Ranking nanobody variants against a YopX domain protein

The starting design is a 119-residue nanobody that sits across strands and neighbouring loops of its target, a YopX protein domain-containing protein from Bacilli. All structures and binding effects here are model predictions, and experiments might show something different.

Target sequence: MVIVKKVNWIDEDSGEADVLLFDGMYSIESFCSDCNISEGDVFLDTLYGFNVRDIVKSFNKEYEIGKENNGYHIQGQLVDKERKILQIGGFKIDLSEGDIPKDIKQNDYIEVDISRVDIY

Starting nanobody: QLQLVESGGGLVQPGGSLRLSCEASGFTFSEYDDYWYRQAPGKQRELVAFINTSGIATYADSVKGRFTISRDNAKNTVYLQMNSLRPEDTAIYYCAKDPAFDIIVIPYWGKGTPVTVSS

The predicted pose of the binder on its target:
Amino acid sequence: MVIVKKVNWIDEDSGEADVLLFDGMYSIESFCSDCNISEGDVFLDTLYGFNVRDIVKSFNKEYEIGKENNGYHIQGQLVDKERKILQIGGFKIDLSEGDIPKDIKQNDYIEVDISRVDIY
Amino acid sequence: QLQLVESGGGLVQPGGSLRLSCEASGFTFSEYDDYWYRQAPGKQRELVAFINTSGIATYADSVKGRFTISRDNAKNTVYLQMNSLRPEDTAIYYCAKDPAFDIIVIPYWGKGTPVTVSS
């Protein structure tokens, strides 16, 4: 399960917020516009990767999240190659902005850099 | 020193009830979110219940409607009321705390209390 741990409003009038999501092991801070999410909610949606870069096949079959100065470095499983859906723990991230190298197949583990994770 | 001590585990028949307690010492109780996790033999630890500082509770689907997390600030204690217990609920149960703002890793864990649901 993914829970909404915190909602930090940037601008309540525009509905912009930073939302801290937690699955019990991993956390992701996501940007939300026109946000109607409340603390304590269960989060069920696929997240969106903004500015997706450097998708490569991973040699490790493990989940990993690293927060960097310019976003996230994520290791996870490509659970839907056609829709470009990455799974990391309880999170699913749409990588539609990125290019998936041809040597990567369905259910392979990958590494990717993402500047921001968004809620739509 | 910050410490969490779980109690209330034991052997119970299917359909039975248990109340787990997590007594905290050295914490400012109102500044922390509270968690119950469980770990069955050979499985990864899983989150089963969460309660934030405002008292809003969230549950894993597998326990929703059967388990209730609650807090008694006067006693520095967090509870897990477990009803309609099933053999699949057999695990070591851990309470955990983290600060109620930004956290990637939960820094405070209890030692665990074992629960066995068996006829």

Residues are numbered sequentially along each chain, not by an antibody scheme. The target's Lys5 forms salt bridges with the binder's Asp33 in CDR1 and Asp98 in CDR3, and a hydrogen bond with the binder's Tyr35. The target's Phe22 meets that tyrosine and the binder's Ile106. From CDR2, Phe50, Ile56 and Thr58 together cover the target's Met1, Ile3, Lys5 and Gly40. The framework contributes too: Tyr37 hydrogen-bonds to the backbone of the target's Gly24, and Leu47 rests against that glycine and the target's Met1.

Each mutant is made from the best design so far, called the reference, and compared with it.

1. Q: What happens with lysine in place of Tyr35, in CDR1? A: The modelled interface deteriorates sharply. The tyrosine hydrogen-bonds to the target's Lys5 and leans on its Phe22, whereas the mutant cannot be placed on the target with any confidence. Removing the ring and putting a positive charge beside Lys5 probably both contribute. Tyr35 stays.

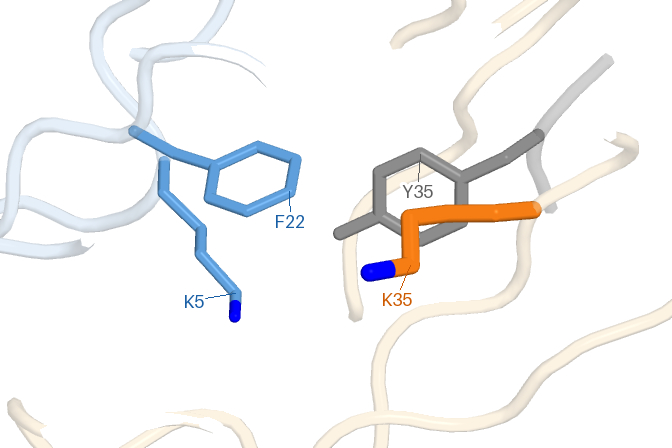
Lysine in place of Tyr35 near the target's Lys5 and Phe22, with the old side chain gray, the new one orange and target residues blue. Here and below, any dashes link polar atoms that lie close in one sampled model; the discussion ignores those that don't recur across predictions.

2. Q: How does leucine in place of Asn52, in CDR2, fare? A: It is predicted to weaken binding. Asparagine only grazes the target's Glu39. Leucine settles against it, but the binder's Thr58 loses contact with the target's Ile3. A greasy side chain beside a charged loop residue seems poor compensation for that nonpolar contact, and the edit is dropped.

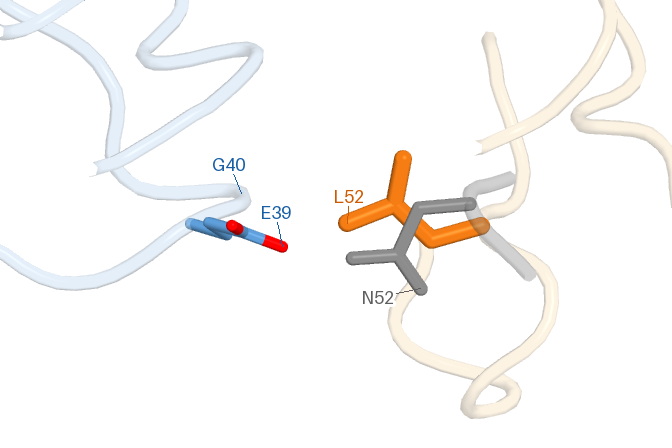
Leucine in place of Asn52, with the target's Glu39 and Gly40.

3. Q: What about glutamate in place of Phe50, also in CDR2? A: This mutant is far less likely to bind, by the model. The phenyl ring lies over the target's Ile3 and Lys5, and with glutamate no reliable bound arrangement emerges. Although an acid might pair with lysine, this spot appears to need a broad nonpolar surface. Phe50 is retained.

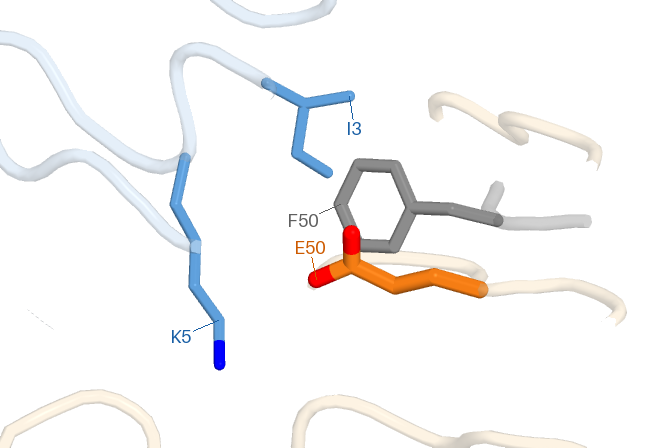
Glutamate in place of Phe50, with the target's Ile3 and Lys5.

4. Q: What does phenylalanine in place of Tyr59 do in CDR2? A: Predicted binding is about the same. Either ring merely brushes the target's Met1, which suggests that the tyrosine hydroxyl does little at the interface. The starting design remains the reference.

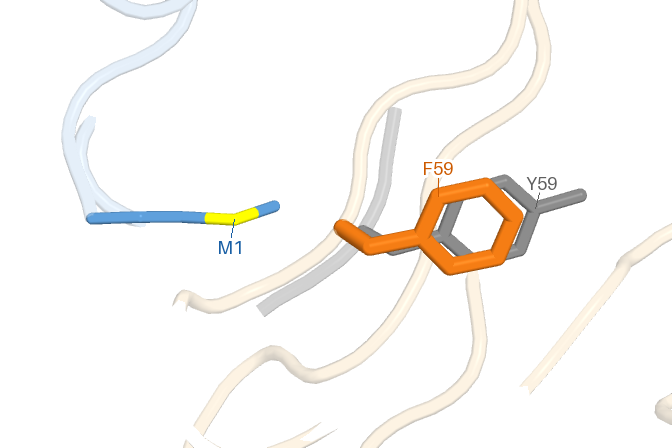
Phenylalanine in place of Tyr59, with the target's Met1.

5. Q: One residue earlier, what comes of proline in place of Thr58? A: The modelled interface improves. Threonine touches the target's Met1 and Ile3 and hydrogen-bonds to its Gly40 backbone. Proline gives up that bond and nestles against Ile3 and Gly40. Its compact, rigid ring may fit this largely nonpolar patch well enough to outweigh the loss. This mutant becomes the reference.

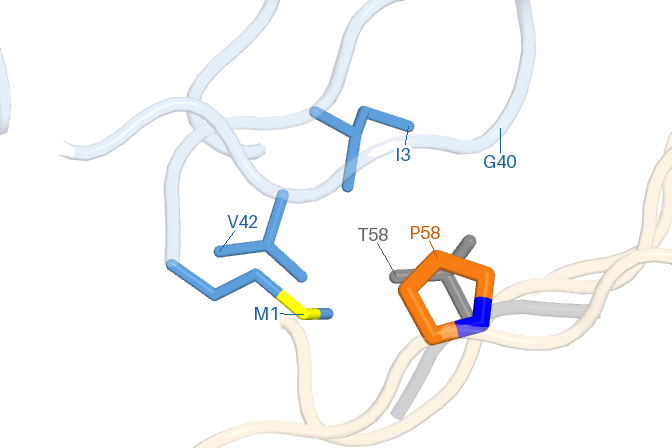
Proline in place of Thr58, with the target's Met1, Ile3, Gly40 and Val42.

6. Q: In CDR3, what is the effect of leucine in place of Pro107? A: The edit is predicted to strengthen binding. Proline has no consistent contact with the target, while leucine reaches the target's Phe22, and the binder's Phe50 regains contact with the target's Lys5. Leucine is a natural partner for an aromatic ring, and removing proline may also let the loop settle differently. Leu107 is carried forward with Pro58.

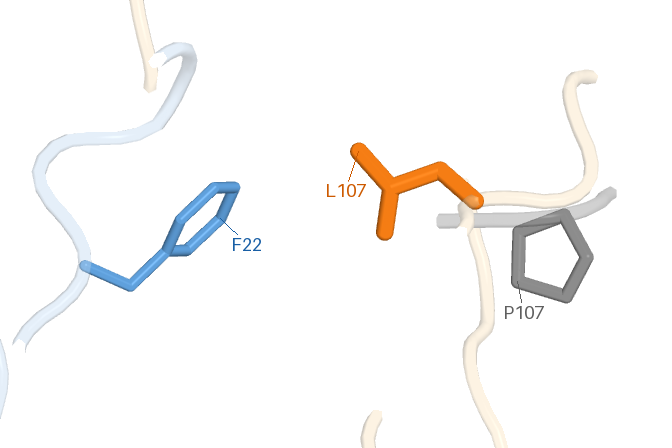
Leucine in place of Pro107, with the target's Phe22.

7. Q: What follows from phenylalanine in place of Ile103, in CDR3? A: The mutant is more likely to bind, by the model. Isoleucine just skims the target's Leu20, whereas phenylalanine spreads over its strand residues Lys6, Asn8, Asp18, Val19, Leu20 and Glu29. The target's Lys5 loses its hydrogen bond to the binder's Tyr35, but gains one to the binder's Pro99 backbone and fits more closely against the binder's Asp33. Greater nonpolar reach is the likely benefit, since even charged residues offer carbon atoms to lie against. Phe103 joins the reference.

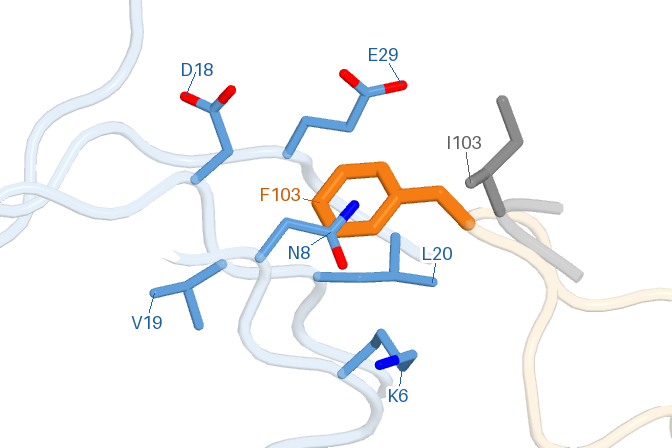
Phenylalanine in place of Ile103, with the target's Lys6, Asn8, Asp18, Val19, Leu20 and Glu29.

8. Q: How does the design respond to glutamate in place of Asp98, in CDR3? A: The edit is expected to hurt badly. Both acids form a salt bridge with the target's Lys5, but the surroundings change. That lysine loses its close fit with the binder's Asp33 and its bond to Pro99, and the binder's Pro58 leaves the target's Met1. Hydrogen bonds gained from the binder's Tyr35 and Ala100 backbone, to the target's Lys5 and Lys6 respectively, do not compensate. The extra methylene probably upsets the spacing, so Asp98 stays.

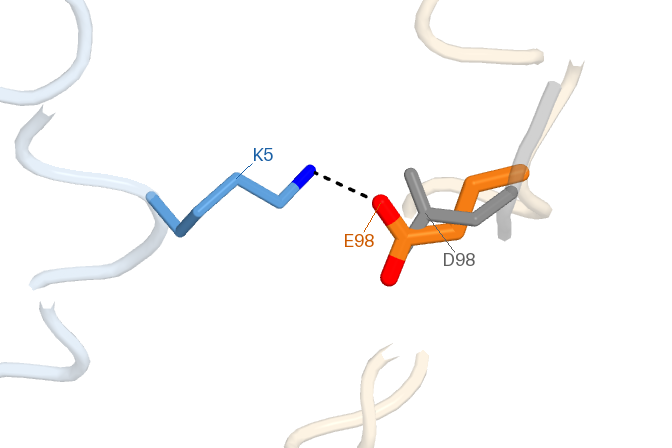
Glutamate in place of Asp98, with the target's Lys5.

9. Q: Back in CDR2, what about aspartate in place of Asn52? A: The modelled interface deteriorates. Both residues sit at the fringe of the target's Glu39 and Gly40, but the binder's Asp33 fits less closely against the target's Lys5 and the Pro99 backbone bond is lost. Repulsion from Glu39 is a plausible cause. Given the leucine result, a neutral polar residue seems to suit this spot, and asparagine is kept.

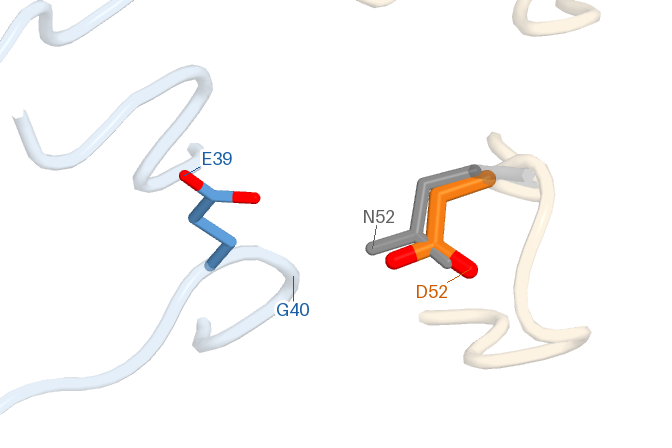
Aspartate in place of Asn52, with the target's Glu39 and Gly40.

10. Q: What does tyrosine in place of Ala100 do in CDR3? A: By the model, it makes the nanobody less likely to bind. Alanine lightly touches the target's Lys5 and Lys6. Tyrosine only brushes Lys5, and the neighbouring Pro99 loses its backbone bond to that lysine. The added bulk may disturb the loop without finding a partner, and the reference stands.

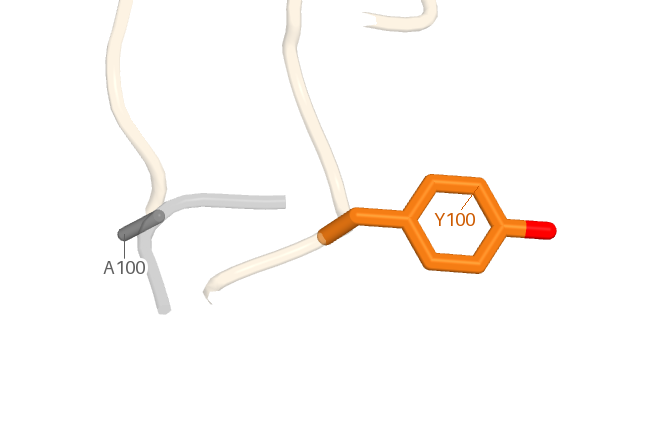
Tyrosine in place of Ala100, with the old binder laid onto the new pose and no target residue near enough to draw.

11. Q: Further along CDR3, how does tyrosine in place of Val105 fare? A: Weaker binding is predicted. In the reference, valine sits against the target's Lys5 and Phe22, while tyrosine only skims its Leu20 and Ser27. The binder's Tyr35 recovers its bond to Lys5, but Asp33 loosens against that lysine, the Pro99 bond goes, and Pro58 leaves the target's Met1. The ring is probably too large for the space, so valine remains.

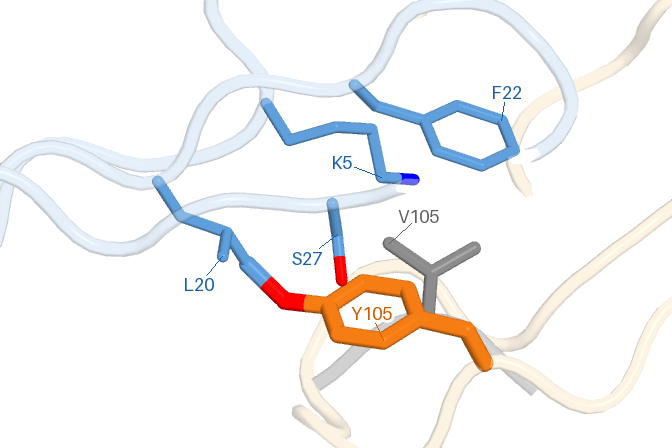
Tyrosine in place of Val105, with the target's Lys5, Leu20, Phe22 and Ser27.

12. Q: What happens with glutamine in place of Ala100? A: This edit is expected to hurt. Glutamine makes the same glancing contacts as alanine with the target's Lys5 and Lys6, and the binder's Pro99 loses its bond to Lys5. Tyrosine costs the same bond, suggesting that this part of CDR3 prefers a small residue. Ala100 is kept.

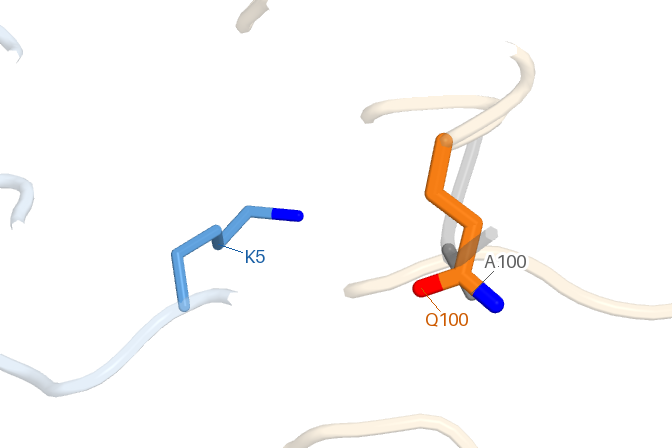
Glutamine in place of Ala100, with the target's Lys5.

13. Q: What is the effect of tryptophan in place of Asp102, in CDR3? A: The modelled interface is essentially unchanged. Both side chains make only marginal contact with the target's Lys6 and Leu20. Indifference to such a shift in size and charge suggests that the position faces mostly toward solvent. The reference keeps aspartate.

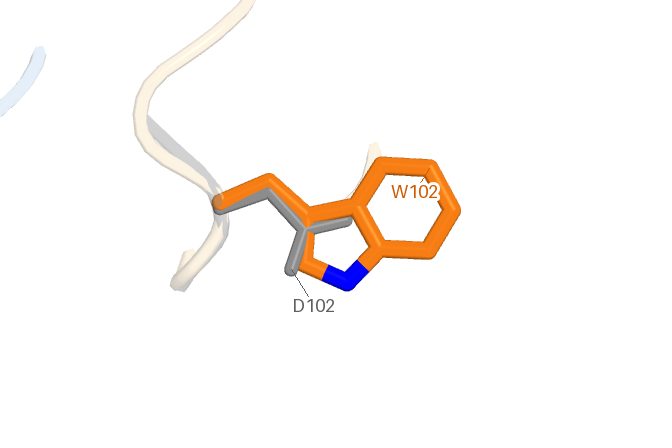
Tryptophan in place of Asp102, with no target residue near enough to draw.

14. Q: What comes of valine in place of Phe103? A: It is predicted to weaken binding. The ring's broad contact across the target's strands shrinks to a light touch on Leu20, and the binder's Pro99 no longer bonds to the target's Lys5. Like the original isoleucine, valine branches close to the backbone and appears too short to cover the patch. The edit is not kept.

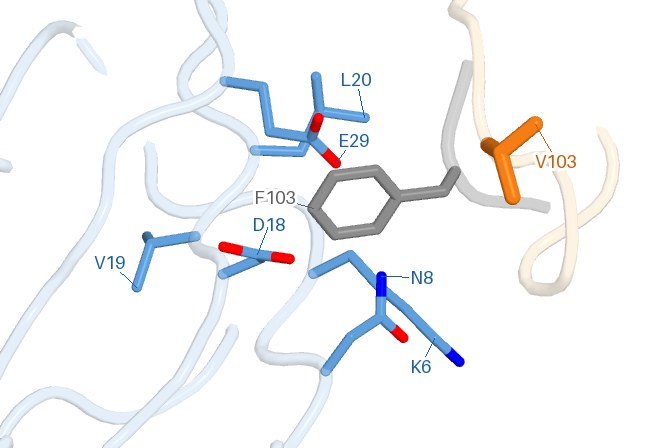
Valine in place of Phe103, with the target's Lys6, Asn8, Asp18, Val19, Leu20 and Glu29.

15. Q: In CDR2, what about tyrosine in place of Pro58? A: The modelled interface deteriorates severely. Tyrosine meets the target's Met1 and Ile3, as proline does in the current reference. However, the binder's Leu47 parts from Met1, its Ile56 parts from the target's Gly40, and its Asp33 loosens against the target's Lys5, although the Tyr35 hydrogen bond returns. The large ring may act as a wedge that lifts its neighbours away. Pro58 stays.

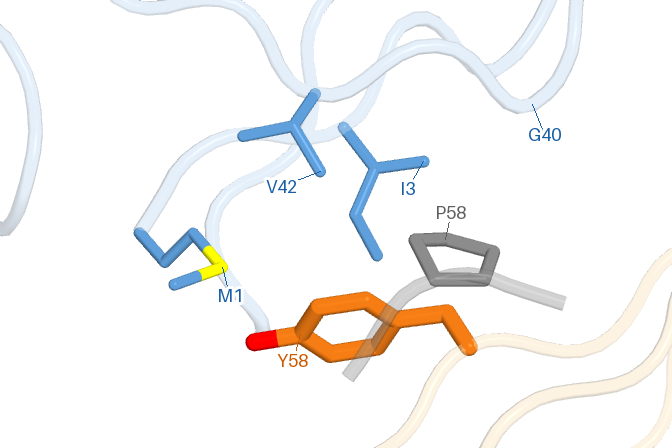
Tyrosine in place of Pro58, with the target's Met1, Ile3, Gly40 and Val42.

16. Q: How does methionine in place of Phe103 compare? A: The mutant is about as likely to bind as the reference, by the model. Methionine covers the same target residues as the ring: Lys6, Asn8, Asp18, Val19, Leu20 and Glu29. This implies that reach and nonpolar surface matter more here than aromaticity. With no clear gain, the reference keeps phenylalanine.

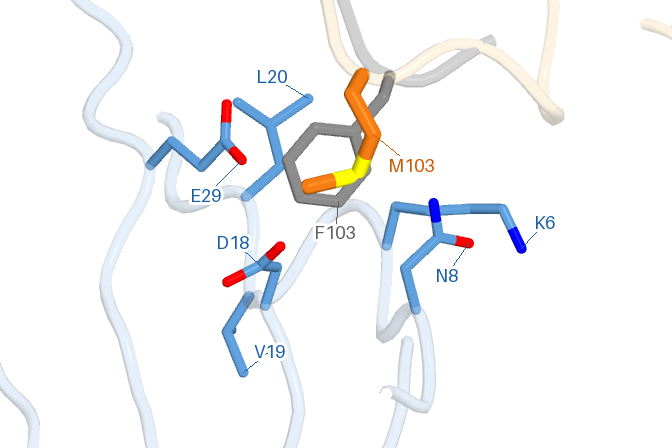
Methionine in place of Phe103, with the target's Lys6, Asn8, Asp18, Val19, Leu20 and Glu29.

17. Q: And glycine in place of Phe103? A: Binding is predicted to weaken. Without a side chain, only faint contacts with the target's Leu20 and Glu29 remain. The target's Lys5 regains its bond to the binder's Tyr35 but loses the Pro99 bond and its close fit with Asp33, while the binder's Pro58 slips off the target's Met1. As with valine, leaving the strand patch uncovered is the likely cost. Phe103 is retained.

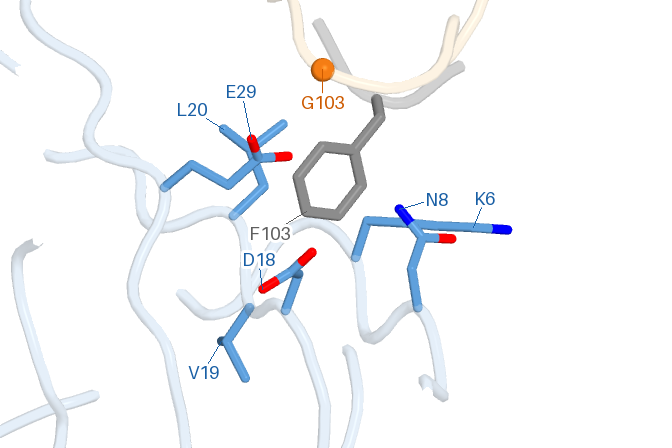
Glycine in place of Phe103, with the target's Lys6, Asn8, Asp18, Val19, Leu20 and Glu29.

18. Q: What does tryptophan in place of Val105 do? A: It is expected to hurt. Valine's contacts with the target's Lys5 and Phe22 vanish, and tryptophan finds no lasting replacement. The binder's Asp33 loosens against Lys5, its Pro99 bond breaks, and its Phe103 loses the target's Lys6. Together with the tyrosine result, this points to a space too tight for large rings. Val105 stays.

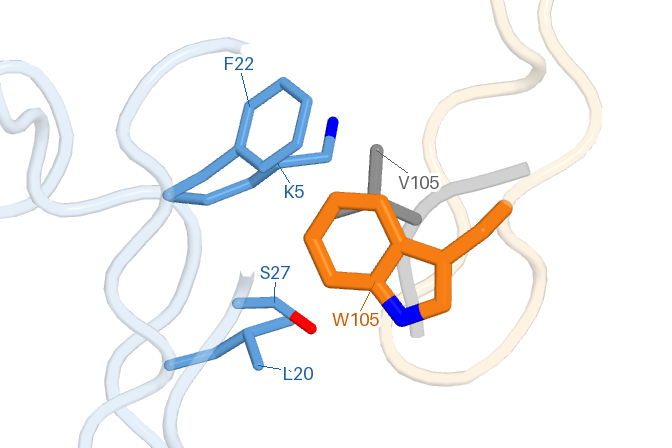
Tryptophan in place of Val105, with the target's Lys5, Leu20, Phe22 and Ser27.

The best design overall is mutant 7, which carries proline in place of Thr58, phenylalanine in place of Ile103 and leucine in place of Pro107. By the model, it is far more likely to bind than the starting design, and its interface is predicted with confidence.

Final nanobody: QLQLVESGGGLVQPGGSLRLSCEASGFTFSEYDDYWYRQAPGKQRELVAFINTSGIAPYADSVKGRFTISRDNAKNTVYLQMNSLRPEDTAIYYCAKDPAFDFIVILYWGKGTPVTVSS

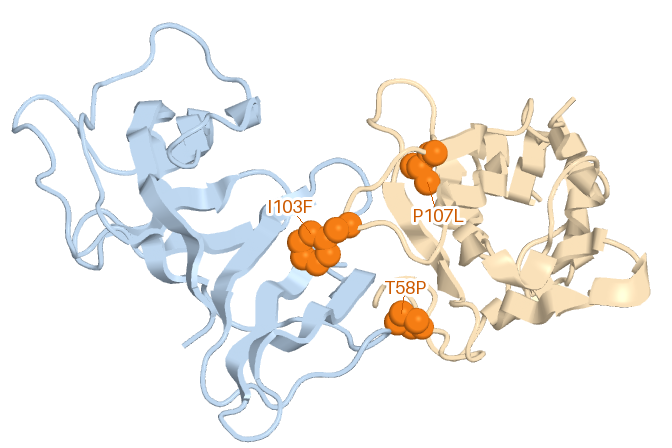
The whole final complex, with the target pale blue, the binder pale orange and the side chains that differ from the start as orange spheres.

What, then, does this target want from a binder? The predictions favor a closely fitted setting for the target's Lys5: short acids at binder positions 33 and 98, the ring of Phe50 alongside, and a hydrogen bond from the Pro99 backbone. They favor Tyr35 and a compact Val105 against the target's Phe22, although the tyrosine's hydrogen bond appears dispensable. Leucine is preferred to proline at binder position 107, but it is not among the final design's main contacts, so its benefit may be partly indirect.

On the target's strands around Leu20, the predictions favor a long nonpolar side chain at binder position 103, with phenylalanine and methionine about equal. Beside the target's Met1 and Ile3, they favor a compact proline at binder position 58. The binder's Tyr37, Leu47 and Ile56 complete the interface on the target's loops, though no mutant tests them, while binder positions 59 and 102 tolerate the edits tried.

The predictions disfavor lysine at binder position 35, glutamate at 50 or 98, leucine or aspartate at 52, short side chains at 103, and bulky ones at 58, 100 or 105. An edit can keep its own contacts and still worsen the modelled interface, so each side chain is best judged by what happens to its neighbours as well.